The target is large ribosomal subunit protein uL29 from the Bacteroidota/Chlorobiota group.

Target sequence: MKPSKPADLRHLTDAELEQQMKDNESSLVDMQFNLAVGTLENPSAIPILKRDIARMKTILNERSRSGEVV

Starting binder sequence: SAAEFMRELARRHPEYRPYYEEIQRIVLDSLAEAAAAADAGDDGEAAWRAIFERDARDIRRVIRRLLRALPPELRRAFRRAVRRAQRRVRRQ

Co-folded model of the target and the binder:
Amino acid sequence: MKPSKPADLRHLTDAELEQQMKDNESSLVDMQFNLAVGTLENPSAIPILKRDIARMKTILNERSRSGEVV
Amino acid sequence: SAAEFMRELARRHPEYRPYYEEIQRIVLDSLAEAAAAADAGDDGEAAWRAIFERDARDIRRVIRRLLRALPPELRRAFRRAVRRAQRRVRRQ
């Protein structure tokens, strides 16, 4: 899994970011569950996904503080 | 996959959903810590690995509690799903 670039994420609307974040969080929970039971093939995907989720939260918080809706 | 089995278990059996919610909380509470470690580059590799391993240990503790609470039929089904998923990992 390849990390999302910050510029790619900033083109998304708030609704798109919220949906992508929910999907990534669901995937992250699946990956960490699979890691815990010894069934995950690529553990390096976990920090990439966590970073992408954190970046999406930052963008949404920035937009919320500015009052901007994208 | 084993994760899919757990999601379906929580959906079909609300009495076991708190176990799945605890797992979700473990994962999501560590997000900022893991993101900072991943951004640290070379110095961060050991840190993000430690975070994964801690979270995995915490999740395994929750899974052990769940397995003790499950009726025998569901416990056997859980173990079959894990075995099946483990065979898939070996295929690459």
């Amino acid at each position: 899994m390849k990390p999302s670039k910050p510029a790619d994420l900033r083109h998304l609307t708030d609704a798109e970011l919220e949906q992508q974040m929910k999907d990534n969080e669901s995937s992250l929970v699946d990956m960490q569950f699979n890691l815990a039971v010894g069934t995950l093939e690529n553990p390096s995907a976990i920090p990439i996904l966590k970073r992408d989720i954190a970046r999406m939260k930052t963008i949404l918080n920035e937009r919320s503080r500015s009052g901007e809706v994208v | 996959s084993a994760a899919e089995f757990m999601r379906e278990l929580a959906r079909r059996h609300p009495e076991y959903r708190p176990y799945y919610e605890e797992i979700q909380r473990i994962v999501l509470d560590s997000l900022a810590e893991a993101a900072a470690a991943a951004d640290a580059g070379d110095d961060g590799e050991a840190a993000w690995r430690a975070i994964f391993e801690r979270d995995a240990r915490d999740i395994r503790r929750v899974i052990r509690r769940l397995l003790r609470a499950l009726p025998p039929e569901l416990r056997r089904a859980f173990r079959r799903a894990v075995r099946r998923a483990q065979r898939r990992v070996r295929r690459q």

All structures and outcomes described here are computed predictions, not experimental measurements.

The first step gives the binder tryptophan in place of Val27, which touches target Leu28, Val29 and Gln32, and histidine in place of Trp48, which touches target Pro47. Predicted engagement of the target wanes sharply, and the starting design remains the parent. No reliable complex emerges, so crowding by the bulky ring at position 27 is only a conjecture.

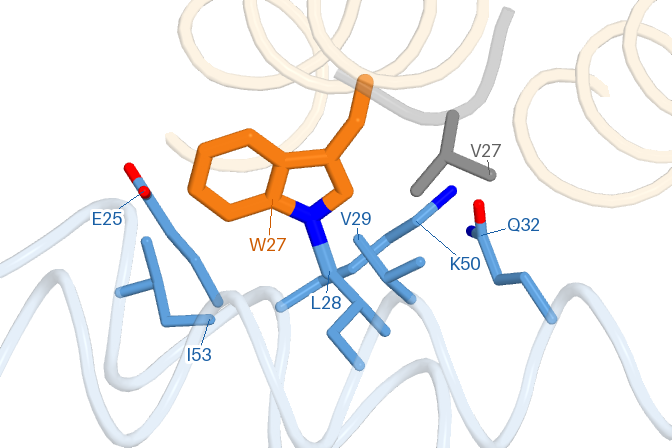
Tryptophan in place of Val27 near target Leu28, Val29 and Gln32, with the old side chain gray, the new one orange and target residues blue. In every panel, a dashed line is a polar contact in that particular model; the discussion ignores those that don't recur across predictions.

The next step puts tryptophan in place of Ala2 and of Asp39, and methionine in place of Ile63. Ala2 and Ile63 touch target Phe33, while Asp39 has no stable partner. When introduced, these changes impair predicted binding and are dropped. The binder's placement is again uncertain, leaving the cause unresolved.

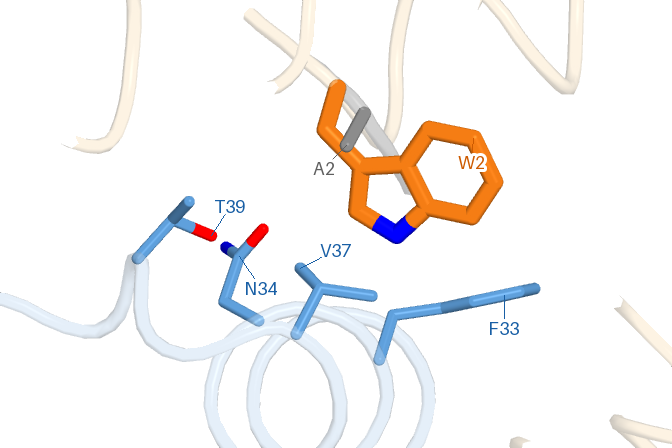
Tryptophan in place of Ala2 near target Phe33, Asn34 and Val37.

Serine in place of Ala34, which rests against target Lys50, is paired with isoleucine in place of Phe52, which meets target Ile46 and Pro47. Here predicted binding gets better, and the variant becomes the parent. Ile52 keeps both partners, while Ser34 hydrogen-bonds to target Lys50 as binder Ser30 stops doing so. A better local fit is plausible, though neither change can be credited alone.

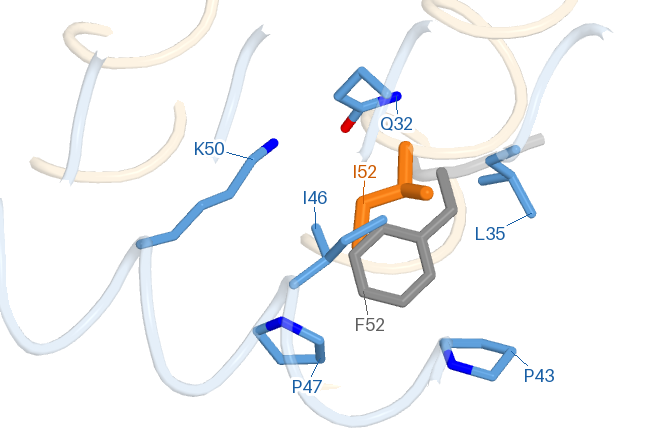
Isoleucine in place of Phe52 near target Ile46 and Pro47.

The following step places tryptophan in place of Gln24, tyrosine in place of Leu31 and histidine in place of Ala85. Gln24 grazes target Val29, Leu31 contacts target Glu25, Leu28 and Ile53, and Ala85 touches target Thr39. Modelled engagement wanes, and the parent stands. Trp24 spreads over target Glu25, Ser26 and Val29, and His85 hydrogen-bonds to the backbone of target Thr39. Tyr31 reaches target Lys50 and Lys57 but leaves target Glu25 and Leu28, a shift that may outweigh the additions.

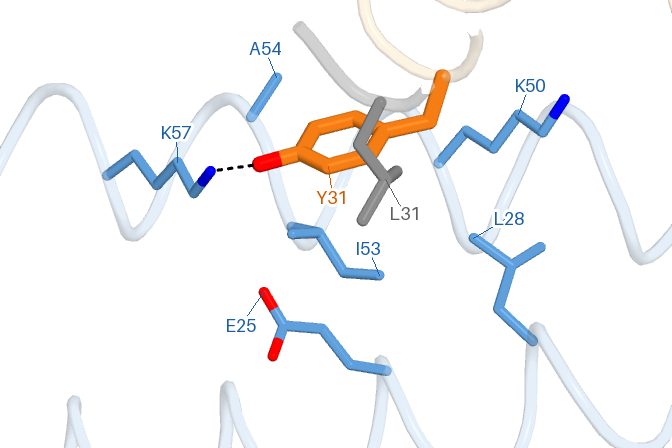
Tyrosine in place of Leu31 among target Leu28, Lys50, Ile53 and Lys57.

Isoleucine in place of that same Leu31 comes with alanine in place of Arg7, which forms a salt bridge with target Asp30. These changes have essentially no effect on predicted binding and are not kept. Ile31 still touches target Leu28 and Ile53, as suits a similar aliphatic side chain. Ala7 loses the salt bridge, which therefore seems dispensable.

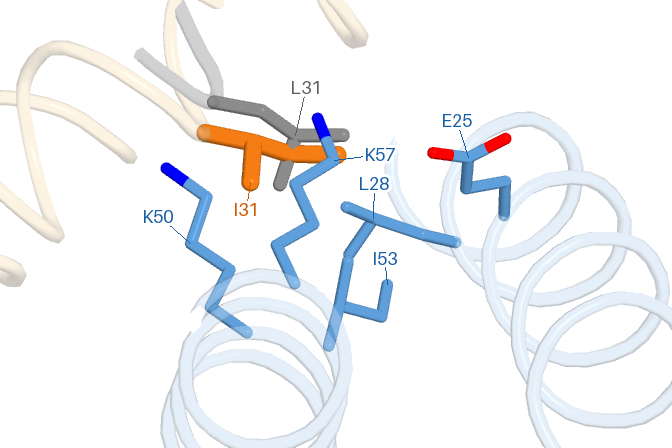
Isoleucine in place of Leu31 near target Leu28 and Ile53.

Next come leucine in place of Met6, which touches target Phe33, and leucine in place of Gln86, which touches target Thr39 and hydrogen-bonds to the backbone of target Val37. Predicted binding stays about where it was, and so does the parent. Both leucines keep the packing contacts, but Leu86 cannot form the hydrogen bond, suggesting that packing suffices here.

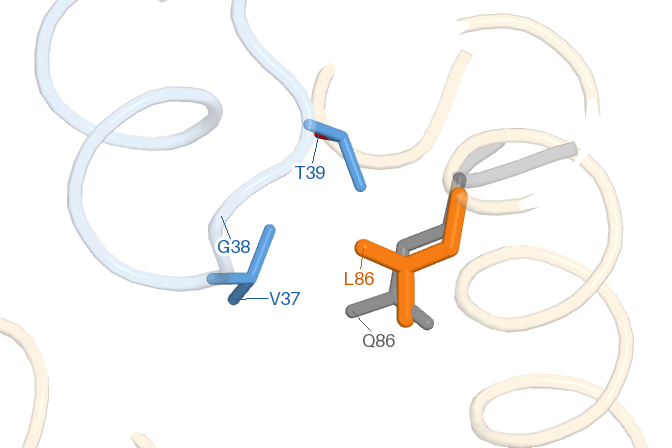
Leucine in place of Gln86 beside target Val37 and Thr39.

Another step combines tryptophan in place of Ile51, arginine in place of Val89 and serine in place of Gln92. Ile51 grazes target Lys50, Val89 touches target Thr39 and Glu41, and Gln92 hydrogen-bonds to that glutamate. Computed engagement persists nearly unchanged, and the parent is retained. Arg89 adds a hydrogen bond to the backbone of target Leu40, Ser92 only brushes target Glu41, and Trp51 finds no lasting partner. Gains and losses may cancel, or may simply be small.

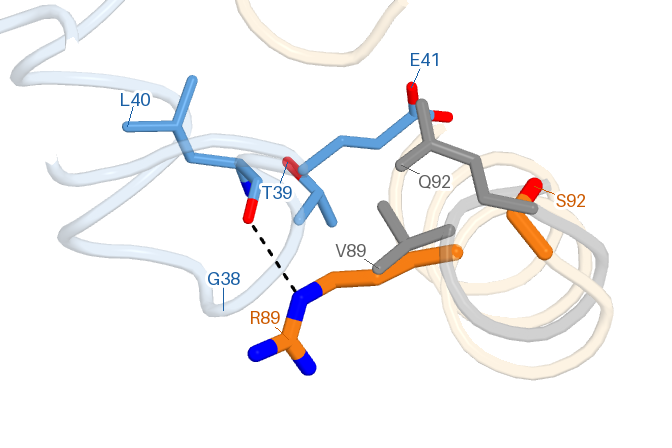
Arginine in place of Val89 and serine in place of Gln92 along target Thr39, Leu40 and Glu41.

Glutamate in place of Ala2, the neighbor of target Phe33, is tried with tyrosine in place of Arg7, the partner of target Asp30. The pair has no appreciable effect on predicted binding and is set aside. Glu2 extends to target Val37 and hydrogen-bonds to target Thr39, while Tyr7 makes no stable contact. Once more the salt bridge appears expendable.

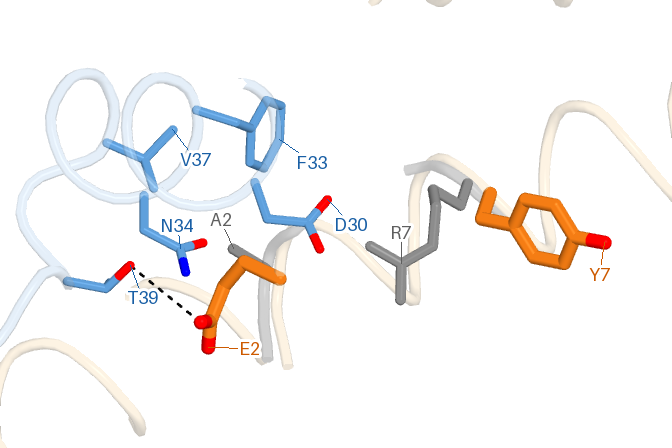
Glutamate in place of Ala2 and tyrosine in place of Arg7 near target Asp30, Phe33 and Thr39.

The next variant has phenylalanine in place of Tyr20, which grazes target Val29 and Asp30, leucine in place of Ala85, by target Thr39, and asparagine in place of Gln92, bonded to target Glu41. Expected binding stays much where it was, so the parent continues. Phe20 settles against target Val29, Leu85 keeps its partner, and the shorter Asn92 loses the hydrogen bond. Neither that bond nor the tyrosine hydroxyl seems essential.

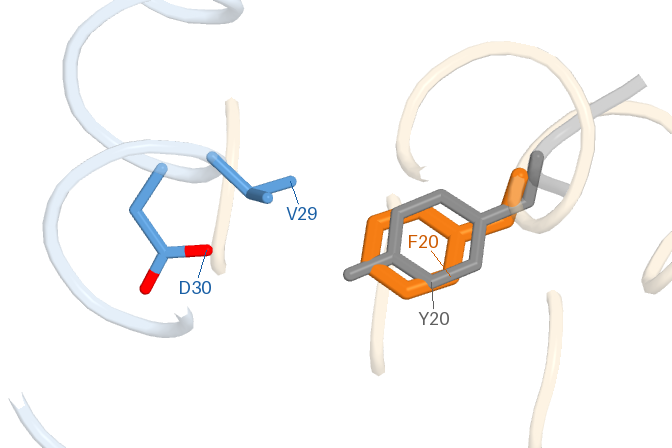
Phenylalanine in place of Tyr20 near target Val29 and Asp30.

Serine in place of binder Leu28, which touches target Glu25 and Val29, accompanies glutamine in place of Arg60, which hydrogen-bonds to the backbone of target Ala36. Predicted engagement persists at about the same level, and neither change is kept. Ser28 gives up its contacts at little apparent cost. Gln60 preserves the hydrogen bond, which a neutral amide can supply without arginine's charge.

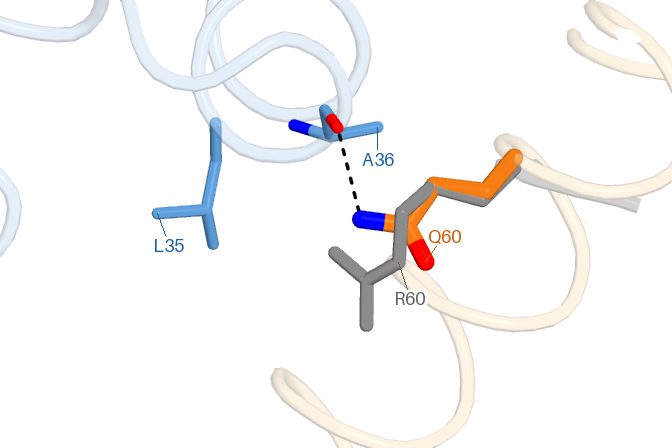
Glutamine in place of Arg60 beside target Leu35 and Ala36.

Tryptophan in place of Gln24, at the edge of target Val29, now returns with tyrosine in place of Gln92, the partner of target Glu41. Together they leave predicted binding essentially unaffected, and the parent holds. Trp24 again covers target Glu25, Ser26 and Val29, while Tyr92 loses touch. The earlier decline with Trp24 thus more likely arose from Tyr31 or His85.

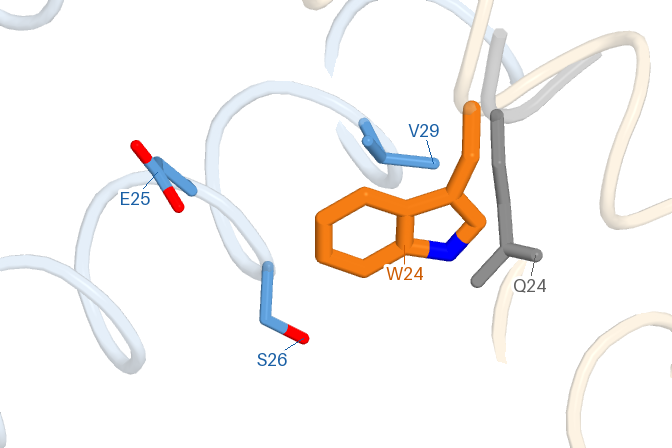
Tryptophan in place of Gln24 near target Glu25, Ser26 and Val29.

The following step brings glutamate in place of Arg7, phenylalanine in place of Leu31 and phenylalanine in place of Arg88. Arg7 pairs with target Asp30, Leu31 touches target Glu25, Leu28 and Ile53, and Arg88 grazes target Glu41. Modelled binding gets worse, and the changes are discarded. Phe88 lies against target Glu41, Glu7 puts negative charge beside target Asp30, and Phe31, like Tyr31, leaves target Leu28 for Lys50 and Lys57. Repulsion, a poorly accommodated ring, or both could be responsible.

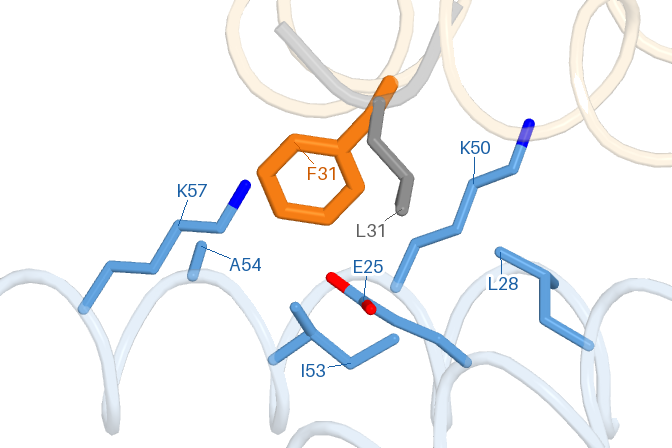
Phenylalanine in place of Leu31 among target Leu28, Lys50, Ile53 and Lys57.

Glutamate in place of Ala35 is then combined with valine in place of Trp48 and methionine in place of Ile52. Ala35 grazes target Ala54, Trp48 touches target Pro47 and Arg51, and Ile52 meets target Ile46 and Pro47. Predicted engagement intensifies, making this variant the parent. Glu35 rests on target Ala54 and forms a salt bridge with target Lys57, while Val48 keeps target Pro47. Met52 touches target Leu35 and Ile46, with a backbone hydrogen bond to target Gln32. Charge pairing and methionine's flexibility may both help, but their contributions are not separated.

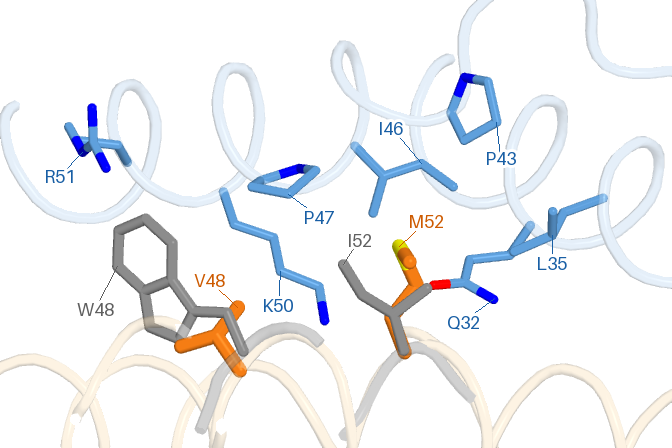
Methionine in place of Ile52 and valine in place of Trp48 near target Leu35, Ile46 and Pro47.

Next are threonine in place of Ser1, which grazes target Asn34, and isoleucine in place of binder Leu28, which touches target Glu25 and Val29. When introduced, they impair predicted binding and are not retained. Thr1 remains marginal, and Ile28 loses target Val29. That loss is a weak explanation, since serine here shed both contacts harmlessly in an earlier parent.

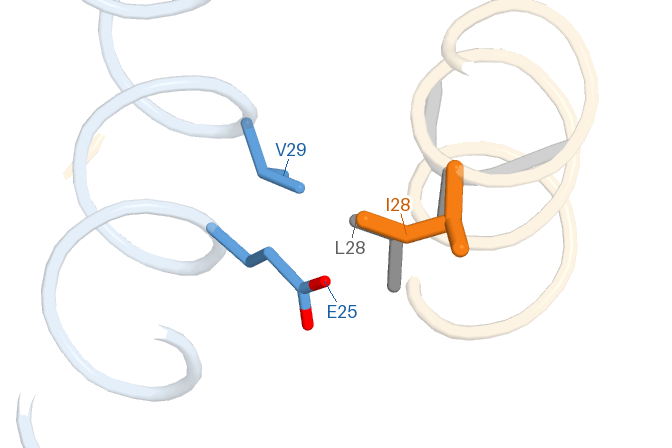
Isoleucine in place of binder Leu28 near target Glu25 and Val29.

Valine in place of Ala2 and arginine in place of Ile23 alter neighbors of target Phe33, and come with tyrosine in place of binder Leu28, by target Glu25 and Val29. Predicted binding gets much worse, and the parent stays. The new residues keep the old partners, and Arg23 adds target Val29, but binder Ala3 loses target Phe33 and its backbone hydrogen bond to target Asn34. Placing a charge against the nonpolar ring may be costly, although no change is isolated.

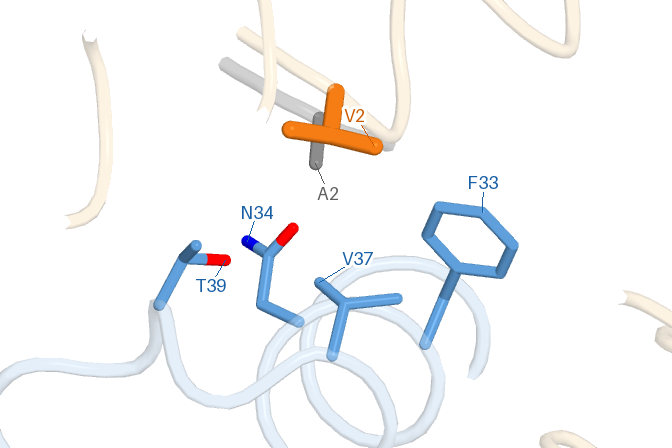
Valine in place of Ala2 near target Phe33 and Asn34.

Histidine in place of Phe5, glycine in place of Asp29 and serine in place of Pro71 all concern binder positions without stable target contacts. Computed engagement intensifies, and all three are carried forward. The new residues make no stable contacts either, so the interface does not explain the gain.

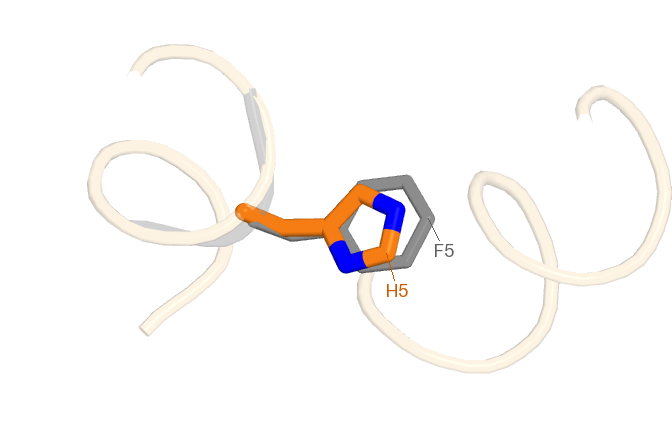
Histidine in place of Phe5, with no target residue close enough to be drawn.

This variant is the best overall, predicted to bind far better than the start and with a confidently modelled interface. It carries His5, Gly29, Ser34, Glu35, Val48, Met52 and Ser71, although the salt bridge from Glu35 to target Lys57 is no longer evident.

Final binder sequence: SAAEHMRELARRHPEYRPYYEEIQRIVLGSLAESEAAADAGDDGEAAVRAIMERDARDIRRVIRRLLRALSPELRRAFRRAVRRAQRRVRRQ

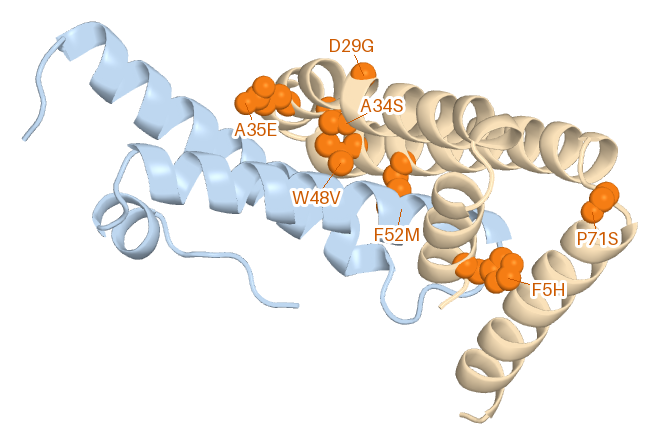
The final complex, with the target pale blue, the binder pale orange and side chains that differ from the start as orange spheres.

For this target, the predictions favor a largely nonpolar surround for its Phe33, supplied by binder Ala2, Ala3, Met6, Ile23, Ile63 and Phe78. They also favor modest aliphatic side chains at binder positions 27 and 31 against target Leu28, with Ala56 and Ile59 against target Ala36. The best design adds serine at 34 for target Lys50, glutamate at 35 near target Ala54, valine at 48 on target Pro47, and methionine at 52 against target Leu35 and Ile46. Binder position 60 accepts either arginine or glutamine for its bond to the target backbone, while the polar contacts from positions 7, 86 and 92 appear optional.

The predictions disfavor variants with aromatic rings at binder positions 27 or 31, arginine at 23, glutamate at 7 facing target Asp30, or isoleucine or tyrosine at 28. Each was tried only alongside other changes, so these cautions remain inferences.